# Mutations in a minibinder against Pontibacter shikimate dehydrogenase

The target was shikimate dehydrogenase from Pontibacter, with the sequence: MRRFGLIGKKLGHSFSKKYFTEKFAREGIADAAYELYELPQVEALPALLRQEPELVGLNVTVPYKEQVMPLLDELDAAAAKIGAVNTIKISGGKAKGYNTDFLGFKGSLEDFYPEQERGQALVLGTGGAAKAVWAALDALGVPYVRVSRQEAEGQLSYRQLTPALLQKYNLVVNTTPLGMYPQVQEAPELPYSSITPEHYIYDLVYNPEQTLLMQRSAANGAKTLNGLPMLYRQADAAWSIWNSEY

The starting design was a 91-residue minibinder: MSLKEKVKKEYEEASEEFEEFRKKYKKAMKNEDKLSEEEKKKLKERYKEIKEDYEVVRDRFKLLEQVGGNATKKYGKALLEMIKEVLEKIK

Structure prediction before any mutation:
């Protein structure tokens, strides 16, 4: 029996548990199970691995994506550069960290943002999800500017986003929770009347599937995408990593 | 000296050196009319690079302290090398 699971501090409903449970049933995978493992502190991970020798793969969610890194035996090069881990492969008693959020975002962005139309990007937010986005934009050669509530060196505040400035960036990626259920009436502060059909708006929020950011942007003709394709791609990438023979 | 003690000692040095570097940068920028546009650009780029590298080191050191004795040697060695690189860039 191969065991997979999700670690985090407080785990309610889990996309990953539902996704993998349904995958196992659909594909006739009888020798796998996916469980939730609430850890009161990240330092409980080594004990979990000793207590559950059948564990071969884990996903990691808030708040442990960064905190888990010192506890791992190896880090994939991309995960090390990003500074966050959402996937752990356990093989031969060794735990190796990966970041499939990066892979999921990069792949979905390649589908959404055609190479011939790529310009420059605004990335809203500076948290853990933003790190995967920055790494993906770097890998694709797309210049970007970080946007947060606080003006700082090397980043912009929302108050600095003028209509003229917005025209310099044809991709806007929201990595903040603004507009996520239940606060569906929230959206990032942007000059929405300056959004055009040449803009690509990617909101990492996936619930609701149409955020206020997306609605306002689409009303001005922009192309929009939510976080669902990234969510599915990151799970599929994790499955591929766990089943690799390395 | 243990790897963790060595990392902590080097990190404390990097923290002090970065603060002195930041002070020198801010003083130079207060007198920016004494700098050519090329000199200002190079100074800003160097400061940005070192600041970003230092912030990664700072964050990873905080993670090392949080997990204490559970941290792997590989993590500690990688962090030590990152700290040394920041120190070399500052000089």
């Amino acid at each position: 029996m191969r065991r997979f699971g999700l670690i985090g501090k407080k785990l309610g409903h889990s996309f990953s548990k539902k996704y993998f449970t349904e995958k196992f049933a659909r594909e006739g995978i009888a020798d796998a199970a996916y469980e939730l493992y609430e850890l009161p502190q990240v330092e409980a991970l080594p004990a979990l691995l000793r207590q559950e020798p059948e564990l071969v793969g884990l996903n990691v969610t808030v708040p442990y994506k960064e905190q888990v890194m010192p506890l791992l035996d190896e880090l994939d090069a991309a995960a090390a550069k990003i500074g966050a881990v959402n996937t752990i492969k356990i093989s031969g008693g060794k735990a190796k960290g990966y970041n499939t959020d990066f892979l999921g975002f990069k792949g979905s962005l390649e589908d959404f943002y055609p190479e011939q139309e790529r310009g420059q990007a605004l990335v809203l937010g500076t948290g853990g999800a933003a790190k995967a986005v920055w790494a993906a934009l770097d890998a694709l050669g797309v210049p970007y500017v970080r946007v947060s509530r606080q003006e700082a060196e090397g980043q912009l505040s929302y108050r600095q986003l003028t209509p003229a400035l917005l025209q310099k960036y044809n991709l806007v990626v929201n990595t903040t929770p603004l507009g996520m259920y239940p606060q569906v009436q929230e959206a990032p502060e942007l000059p929405y009347s300056s959004i055009t059909p040449e803009h690509y708006i990617y909101d990492l929020v996936y619930n609701p599937e149409q955020t206020l950011l997306m609605q306002r942007s689409a009303a001005n003709g922009a192309k929009t995408l939510n976080g669902l394709p990234m969510l599915y791609r990151q799970a599929d990438a994790a499955w591929s990593i766990w089943n690799s023979e390395y | 000296m243990s790897l963790k003690e060595k990392v902590k000692k080097e990190y404390e040095e990097a923290s002090e050196e970065f603060e002195e570097f930041r002070k020198k940068y801010k003083k130079a920028m207060k007198n920016e009319d004494k700098l050519s546009e090329e000199e200002k650009k190079k100074l800003k780029e160097r400061y940005k690079e070192i600041k970003e590298d230092y912030e990664v080191v700072r964050d990873r050191f905080k993670l090392l302290e949080q997990v204490g004795g559970n941290a792997t040697k590989k993590y500690g060695k990688a962090l030590l090398e990152m700290i040394k690189e920041v120190l070399e860039k500052i000089k």

The site centred on a nonpolar stretch of the target, Met69 to Leu72, bordered by Glu43, Glu66 and Gln67. The binder covered it with its second helix, the following loop and the beginning of its third helix, and also reached target Ala80 and Glu153. All structures and binding outcomes were computed rather than measured. Each trial was compared with the parent sequence, meaning the best design up to that point.

## Asparagine 70 to glutamate

Asn70, in the binder's loop, grazed target Glu43, Pro70 and Leu71. The glutamate variant's predicted grip on the target was far looser than before, and the mutation was dropped. No reliable complex emerged, possibly because a carboxylate is poorly suited to a spot between the target's acidic Glu43 and nonpolar Leu71.

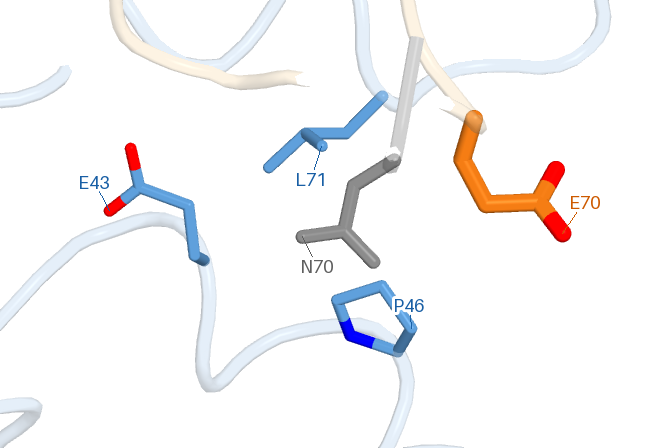
Asparagine 70 to glutamate is overlaid on the parent pose, with the old side chain gray, the new one orange, and target Glu43, Pro46 and Leu71 blue. These views use one predicted model apiece and draw its polar contacts as dashes; some don't hold up in repeat predictions, and the text doesn't count them.

## Tyrosine 47 to isoleucine and leucine 63 to arginine

On the binder's second helix, Tyr47 rested against target Glu153, and Leu63 against target Glu66, Gln67 and Pro70. With both mutations in place, the binder was predicted to underperform the parent sequence severely. It could not be placed with confidence. Burying arginine's charge may have been costly, although losing the tyrosine ring could also have mattered.

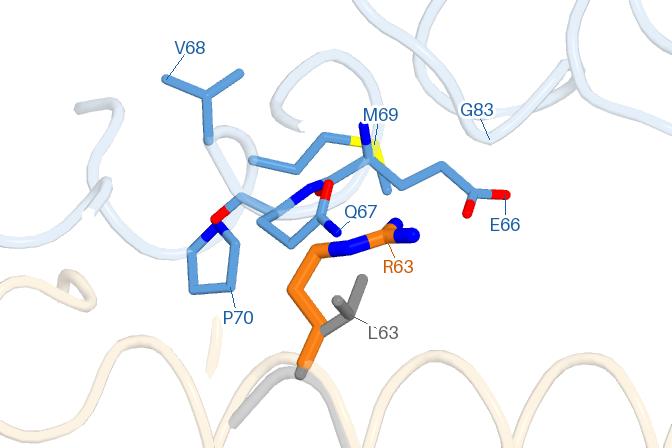
Leucine 63 to arginine is overlaid on the parent pose near target Glu66, Gln67 and Pro70.

## Asparagine 70 to glycine

This mutation removed the binder side chain that skimmed target Glu43, Pro70 and Leu71. For the glycine variant, the computed strength of binding shrank sharply. Its position on the target was uncertain. Glycine offers little surface for packing and may also have made the loop too flexible.

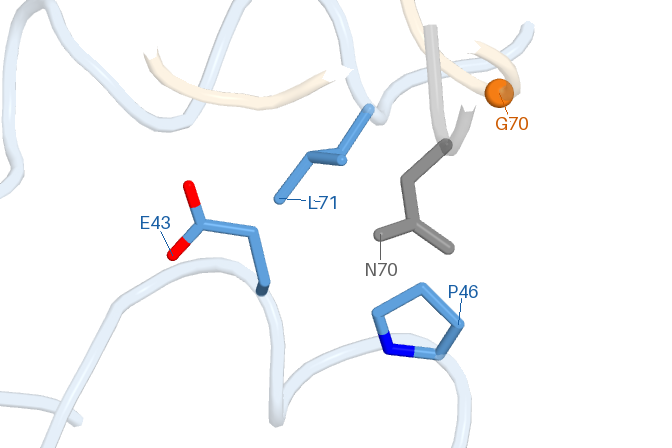
Asparagine 70 to glycine is overlaid on the parent pose near target Glu43, Pro46 and Leu71.

## Lysine 51 to glutamine

Lys51, on the binder's second helix, made only marginal contact with target Glu153. Its mutation to glutamine was predicted to be beneficial for binding, and the variant became the parent sequence. Gln51 had no lasting contact with the target, so the contacts did not explain the gain.

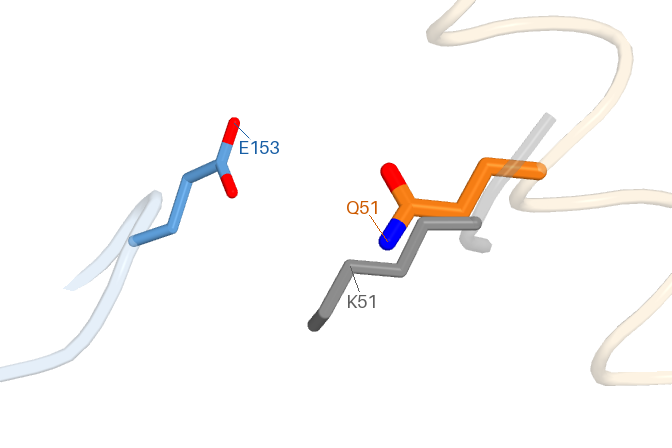
Lysine 51 to glutamine is shown with target Glu153.

## Asparagine 70 to leucine and glycine 76 to leucine

Binder Asn70 brushed target Glu43, Pro70 and Leu71, whereas Gly76, in the binder's third helix, had no consistent partner. Carrying both leucines, the design was probably a stronger binder than the parent sequence, and both were kept.

Binder Leu70 packed against target Glu43 and Leu71, binder Arg60 gained contact with target Met69, and the leucine at 76 stayed out of the interface. Better nonpolar cover of target Leu71 is a plausible cause, but replacing glycine may also have steadied the helix. Neither mutation was tested alone.

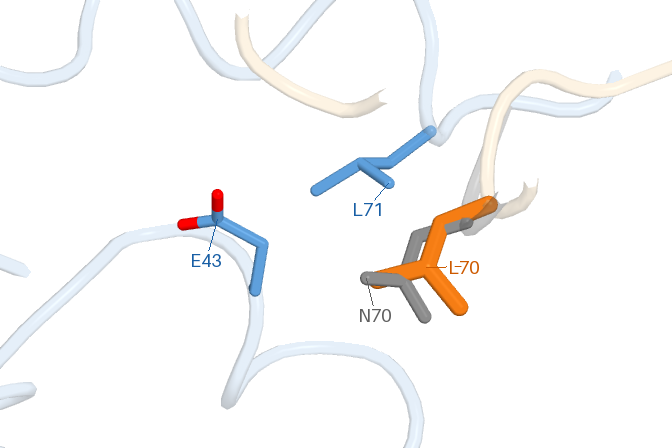
Asparagine 70 to leucine is shown with target Glu43 and Leu71.

## Valine 67 to leucine and tyrosine 75 to glutamate

Val67, on the binder's second helix, lay against target Pro70 and Leu71, and Tyr75, on its third, against target Met69 and Pro70. The variant's modelled grip was much looser than before. No dependable binding arrangement was found. Glutamate would be a poor substitute for a ring on this nonpolar surface, and leucine may have fitted badly in valine's place.

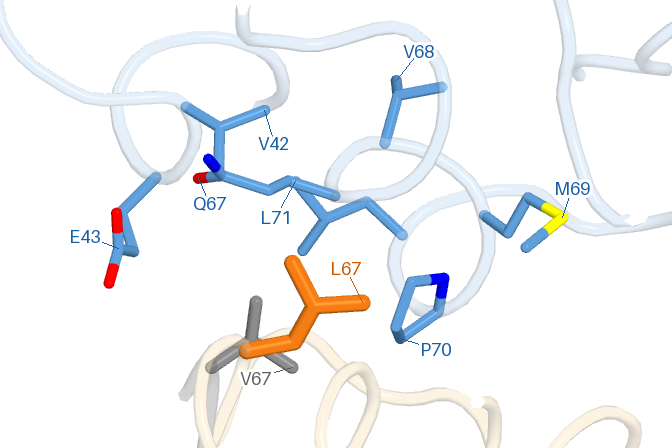
Valine 67 to leucine is overlaid on the parent pose near target Val42, Glu43, Pro70 and Leu71.

## Glutamate 10 to tyrosine, leucine 70 to asparagine, alanine 71 to tyrosine and threonine 72 to serine

Glu10, on the binder's first helix, lay outside the interface. In its loop, Leu70 covered target Glu43 and Leu71, and Ala71 grazed target Pro70. Binder Thr72 packed against target Leu71 and Leu72 and hydrogen-bonded to the target backbone at Pro70 and Leu72. With these mutations in place, the binder was predicted to fall far below the parent sequence.

Ser72 kept both hydrogen bonds but lost the packing, Asn70 and Tyr71 touched only lightly, and binder Val67 parted from target Leu71. This suggested that hydrogen bonds alone could not make up for lost nonpolar contact.

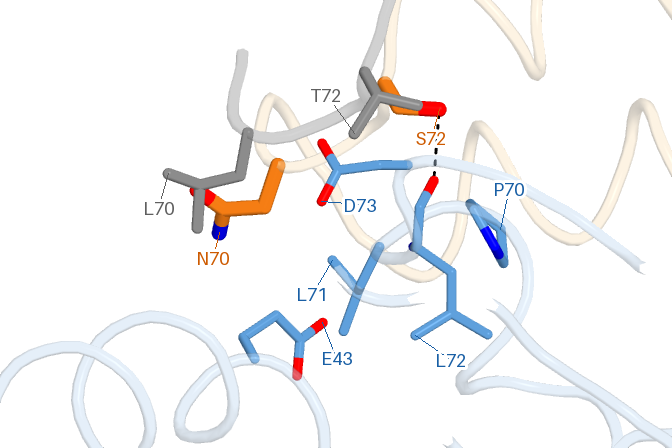
Threonine 72 to serine and leucine 70 to asparagine are shown with target Glu43, Pro70, Leu71 and Leu72.

## Leucine 70 to asparagine, alanine 71 to phenylalanine, threonine 72 to serine and tyrosine 75 to phenylalanine

The three binder loop residues together spanned target Glu43 and Pro70 to Leu72, while Tyr75 covered target Met69 and Pro70. For this variant, the predicted strength of binding shrank greatly.

Both phenylalanines packed against target Pro70, and Phe75 retained target Met69. Binder Val67 traded target Pro70 for Val42 and Gln67, and the backbone of binder Gly68 gained a hydrogen bond to target Glu43. These additions apparently did not offset the packing lost around target Leu71 at binder positions 70 and 72.

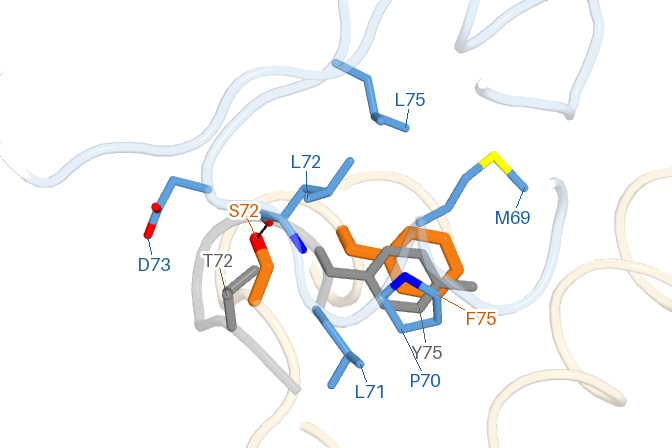
Threonine 72 to serine and tyrosine 75 to phenylalanine are shown with target Met69, Pro70, Leu71 and Leu72.

## Leucine 63 to glycine

Binder Leu63 sat against target Glu66, Gln67 and Pro70. Its mutation to glycine was predicted to be highly detrimental to binding. Only a faint contact with target Pro70 remained at this position. The change probably left a gap in the interface and may also have destabilised the helix.

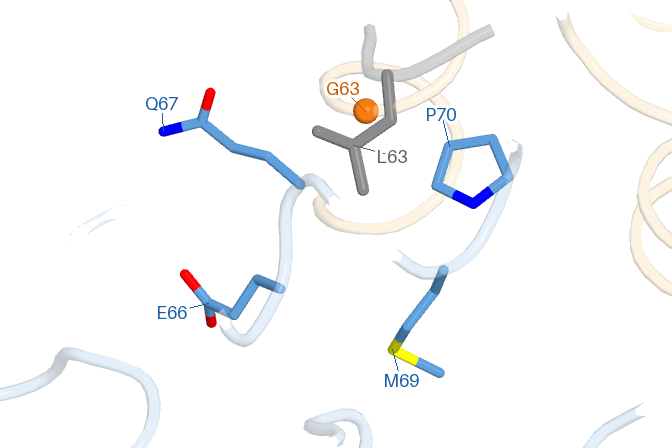
Leucine 63 to glycine is shown with target Glu66, Gln67, Met69 and Pro70.

## Alanine 71 to leucine

Binder Ala71 only just reached target Pro70. Carrying leucine there, the design was probably a much weaker binder than the parent sequence. The complex could not be modelled reliably. The position may favor a small residue, consistent with the earlier variants containing tyrosine or phenylalanine there.

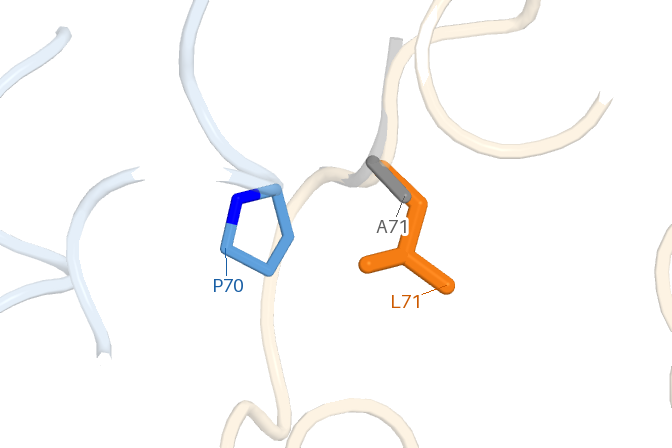
Alanine 71 to leucine is shown with target Pro70.

## Lysine 6 to glutamate, glutamine 51 to arginine, aspartate 59 to asparagine and threonine 72 to glutamine

Of these binder residues, only Thr72 engaged the target steadily, along its Pro70 to Leu72 stretch. The variant's predicted grip was tighter than before, and all four mutations entered the parent sequence.

Binder Arg51 packed against target Glu153, which also gained a salt bridge with binder Arg22, and a hydrogen bond and packing with binder Tyr47. Asn59 hydrogen-bonded to target Glu66. Gln72 lost the bond to target Leu72 but kept the packing and the backbone bond to target Pro70, while Glu6 remained outside the interface. A better match to the target's acidic residues may explain the gain, although no single mutation could be credited.

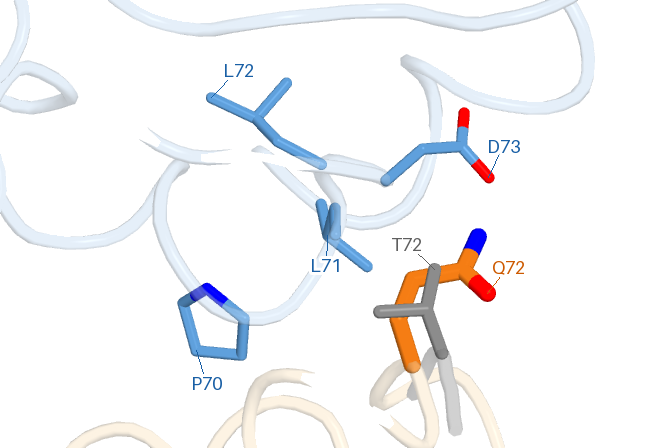
Threonine 72 to glutamine is shown with target Pro70, Leu71, Leu72 and Asp73.

## Arginine 51 to glutamine and valine 67 to tryptophan

Binder Arg51 contacted target Glu153, and Val67 nestled against target Glu43, Pro70 and Leu71. With both mutations in place, the binder was expected to underperform the parent sequence by a wide margin. It had no well-defined bound position. Since earlier parent sequences had accommodated Gln51, crowding by tryptophan was the likelier cause.

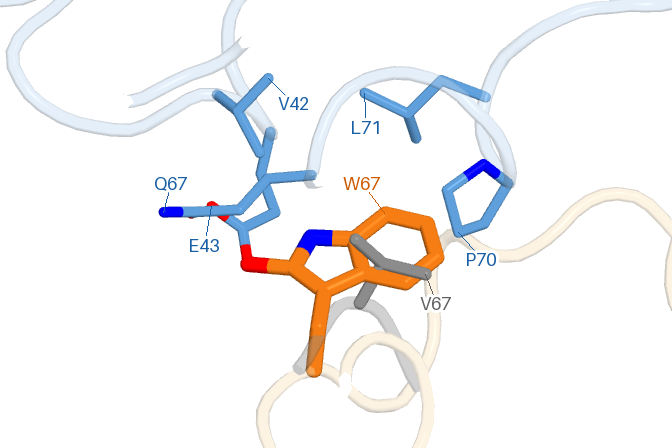
Valine 67 to tryptophan is shown with target Val42, Glu43, Gln67, Pro70 and Leu71.

## Asparagine 59 to lysine and valine 67 to histidine

Binder Asn59 hydrogen-bonded to target Glu66, and Val67 met target Glu43, Pro70 and Leu71. For this variant, the computed strength of binding fell steeply.

His67 made hydrogen bonds to target Glu43 and the Gln67 backbone, and binder Arg51 gained a salt bridge with target Glu153. However, binder Lys59 lay near target Lys131, and packing was lost between binder Arg60 and target Met69, and between binder Leu63 and target Pro70. Charge repulsion and poorer packing may have outweighed the new polar contacts.

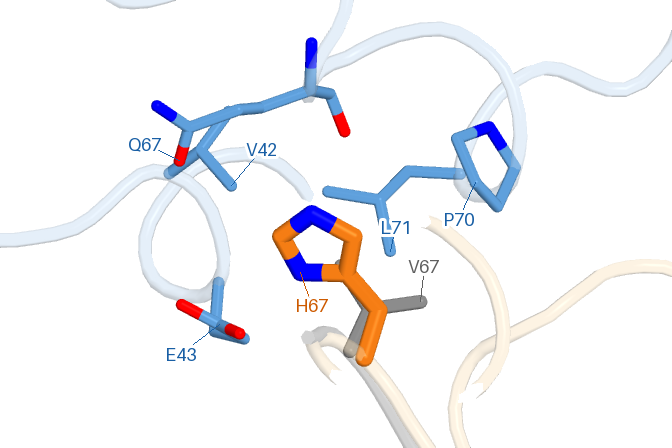
Valine 67 to histidine is shown with target Val42, Glu43, Gln67, Pro70 and Leu71.

## Lysine 8 to glutamate, glutamate 12 to lysine, leucine 70 to asparagine and glutamine 72 to serine

Lys8 and Glu12, on the binder's first helix, had no steady target partners, whereas its Leu70 and Gln72 both packed against target Leu71. Together, the mutations were predicted to be detrimental to binding. Asn70 touched only lightly, Ser72 exchanged packing for a hydrogen bond to the backbone of target Leu72, and binder Arg22 lost its salt bridge. Thinner packing by the loop was again a likely contributor.

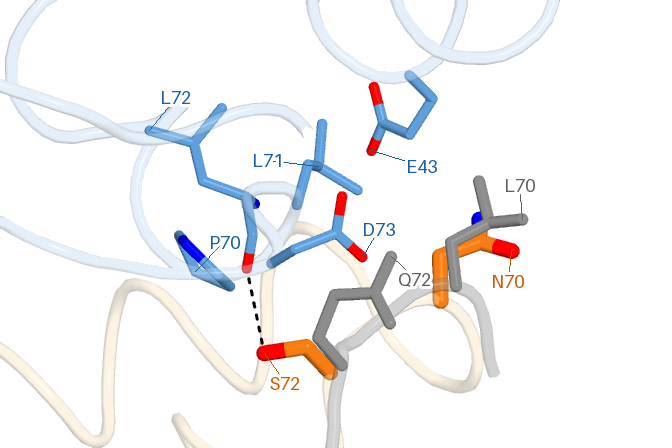
Glutamine 72 to serine and leucine 70 to asparagine are shown with target Glu43, Pro70, Leu71 and Leu72.

## Arginine 60 to tryptophan, phenylalanine 61 to tyrosine, leucine 63 to lysine and leucine 70 to lysine

Binder Arg60 touched target Met69 and hydrogen-bonded to the backbone of target Ala80. Binder Phe61 lay outside the interface, while the two leucines covered the area around target Pro70 and Leu71. Carrying these mutations, the design was probably a far weaker binder than the parent sequence. No trustworthy complex was obtained. Charges at two packing positions, or the loss of arginine's bond, could have been responsible.

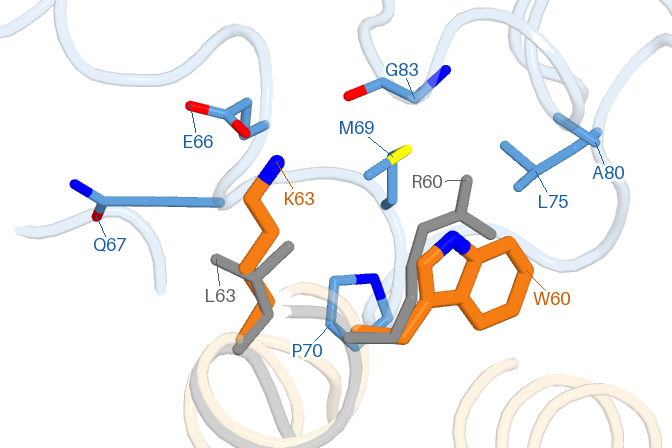
Arginine 60 to tryptophan and leucine 63 to lysine are overlaid on the parent pose near target Glu66, Met69, Pro70 and Ala80.

## Arginine 22 to proline and leucine 64 to methionine

Arg22, on the binder's first helix, formed a salt bridge with target Glu153, and Leu64, on its second, grazed target Pro70. The variant's predicted grip was about as tight as before, and the parent sequence was retained. Met64 still touched only lightly, while binder positions 22, 47 and 51 all lost their contacts with target Glu153. That cluster therefore appeared to contribute little.

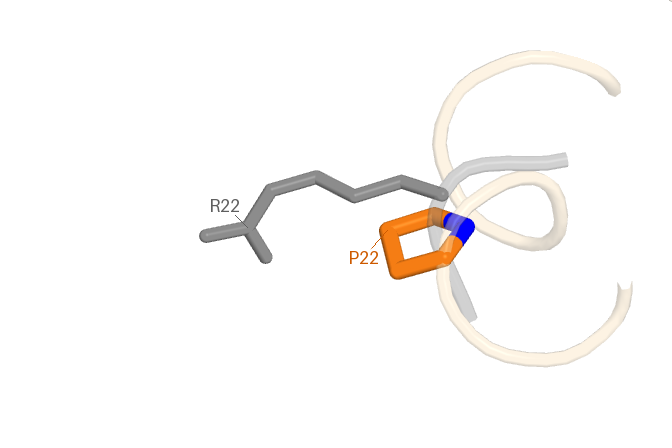
Arginine 22 to proline is shown with the old binder laid onto the new pose and no target residue close enough to draw.

## Tyrosine 47 to isoleucine, asparagine 59 to aspartate, leucine 63 to arginine and alanine 71 to glutamate

Binder Tyr47 and Asn59 hydrogen-bonded to target Glu153 and Glu66, respectively. Binder Leu63 packed against target Glu66, Gln67 and Pro70, the last of which Ala71 brushed. These mutations were predicted to be strongly detrimental to binding. The binder's placement was unresolved. Aspartate may have repelled target Glu66, and the larger, charged residues at 63 and 71 may have fitted poorly around target Pro70.

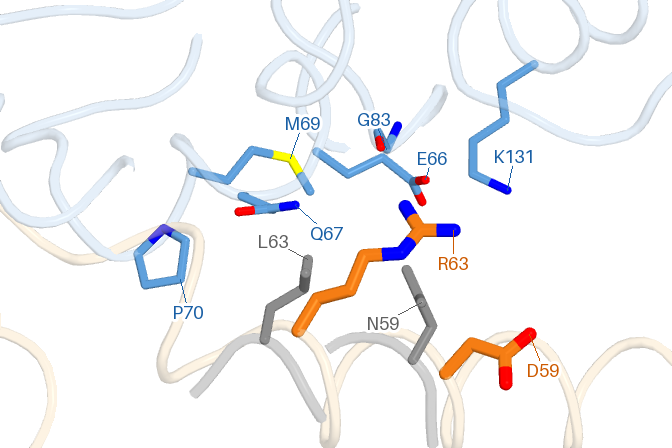
Leucine 63 to arginine and asparagine 59 to aspartate are overlaid on the parent pose near target Glu66, Gln67, Pro70 and Lys131.

## The final design and what the predictions favor

The best design combined lysine 6 to glutamate, lysine 51 to arginine, aspartate 59 to asparagine, asparagine 70 to leucine, threonine 72 to glutamine and glycine 76 to leucine. It was predicted to bind far better than the starting design, with a confidently modelled interface.

Its sequence was: MSLKEEVKKEYEEASEEFEEFRKKYKKAMKNEDKLSEEEKKKLKERYKEIREDYEVVRNRFKLLEQVGGLAQKKYLKALLEMIKEVLEKIK

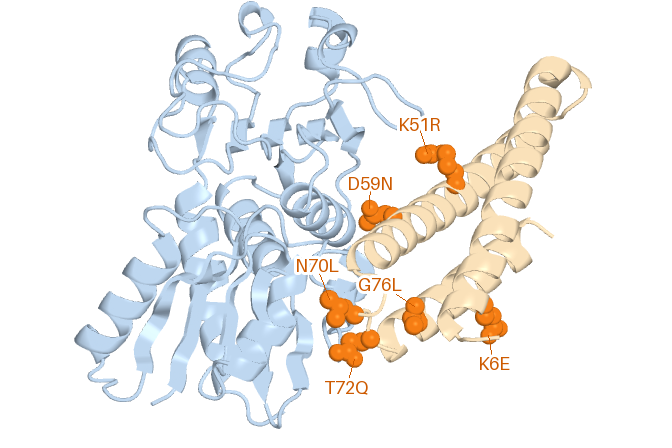
The final complex is shown with the target pale blue, the binder pale orange and the side chains that differ from the start as orange spheres.

The predictions favor close, mostly nonpolar cover of target Met69 to Leu72. On the binder, this means leucine at 63 and 70, a compact valine at 67, a small residue at 71 and an aromatic ring at 75. Position 72 appears to suit threonine or glutamine, which add side-chain packing to the backbone hydrogen bond with target Pro70. Of these positions, only 63, 70 and 71 were mutated alone, so the other preferences are less certain.

Around this core, the favored design pairs binder Asn59 with target Glu66, binder Arg60 with target Met69 and Ala80, and the unmutated binder Lys74 with target Glu74. Contacts with target Glu153 appear dispensable. The predictions argue against glycine or charged residues at the packing positions, bulk at 67 or 71, a positive charge near target Lys131, and giving up packing to gain hydrogen bonds.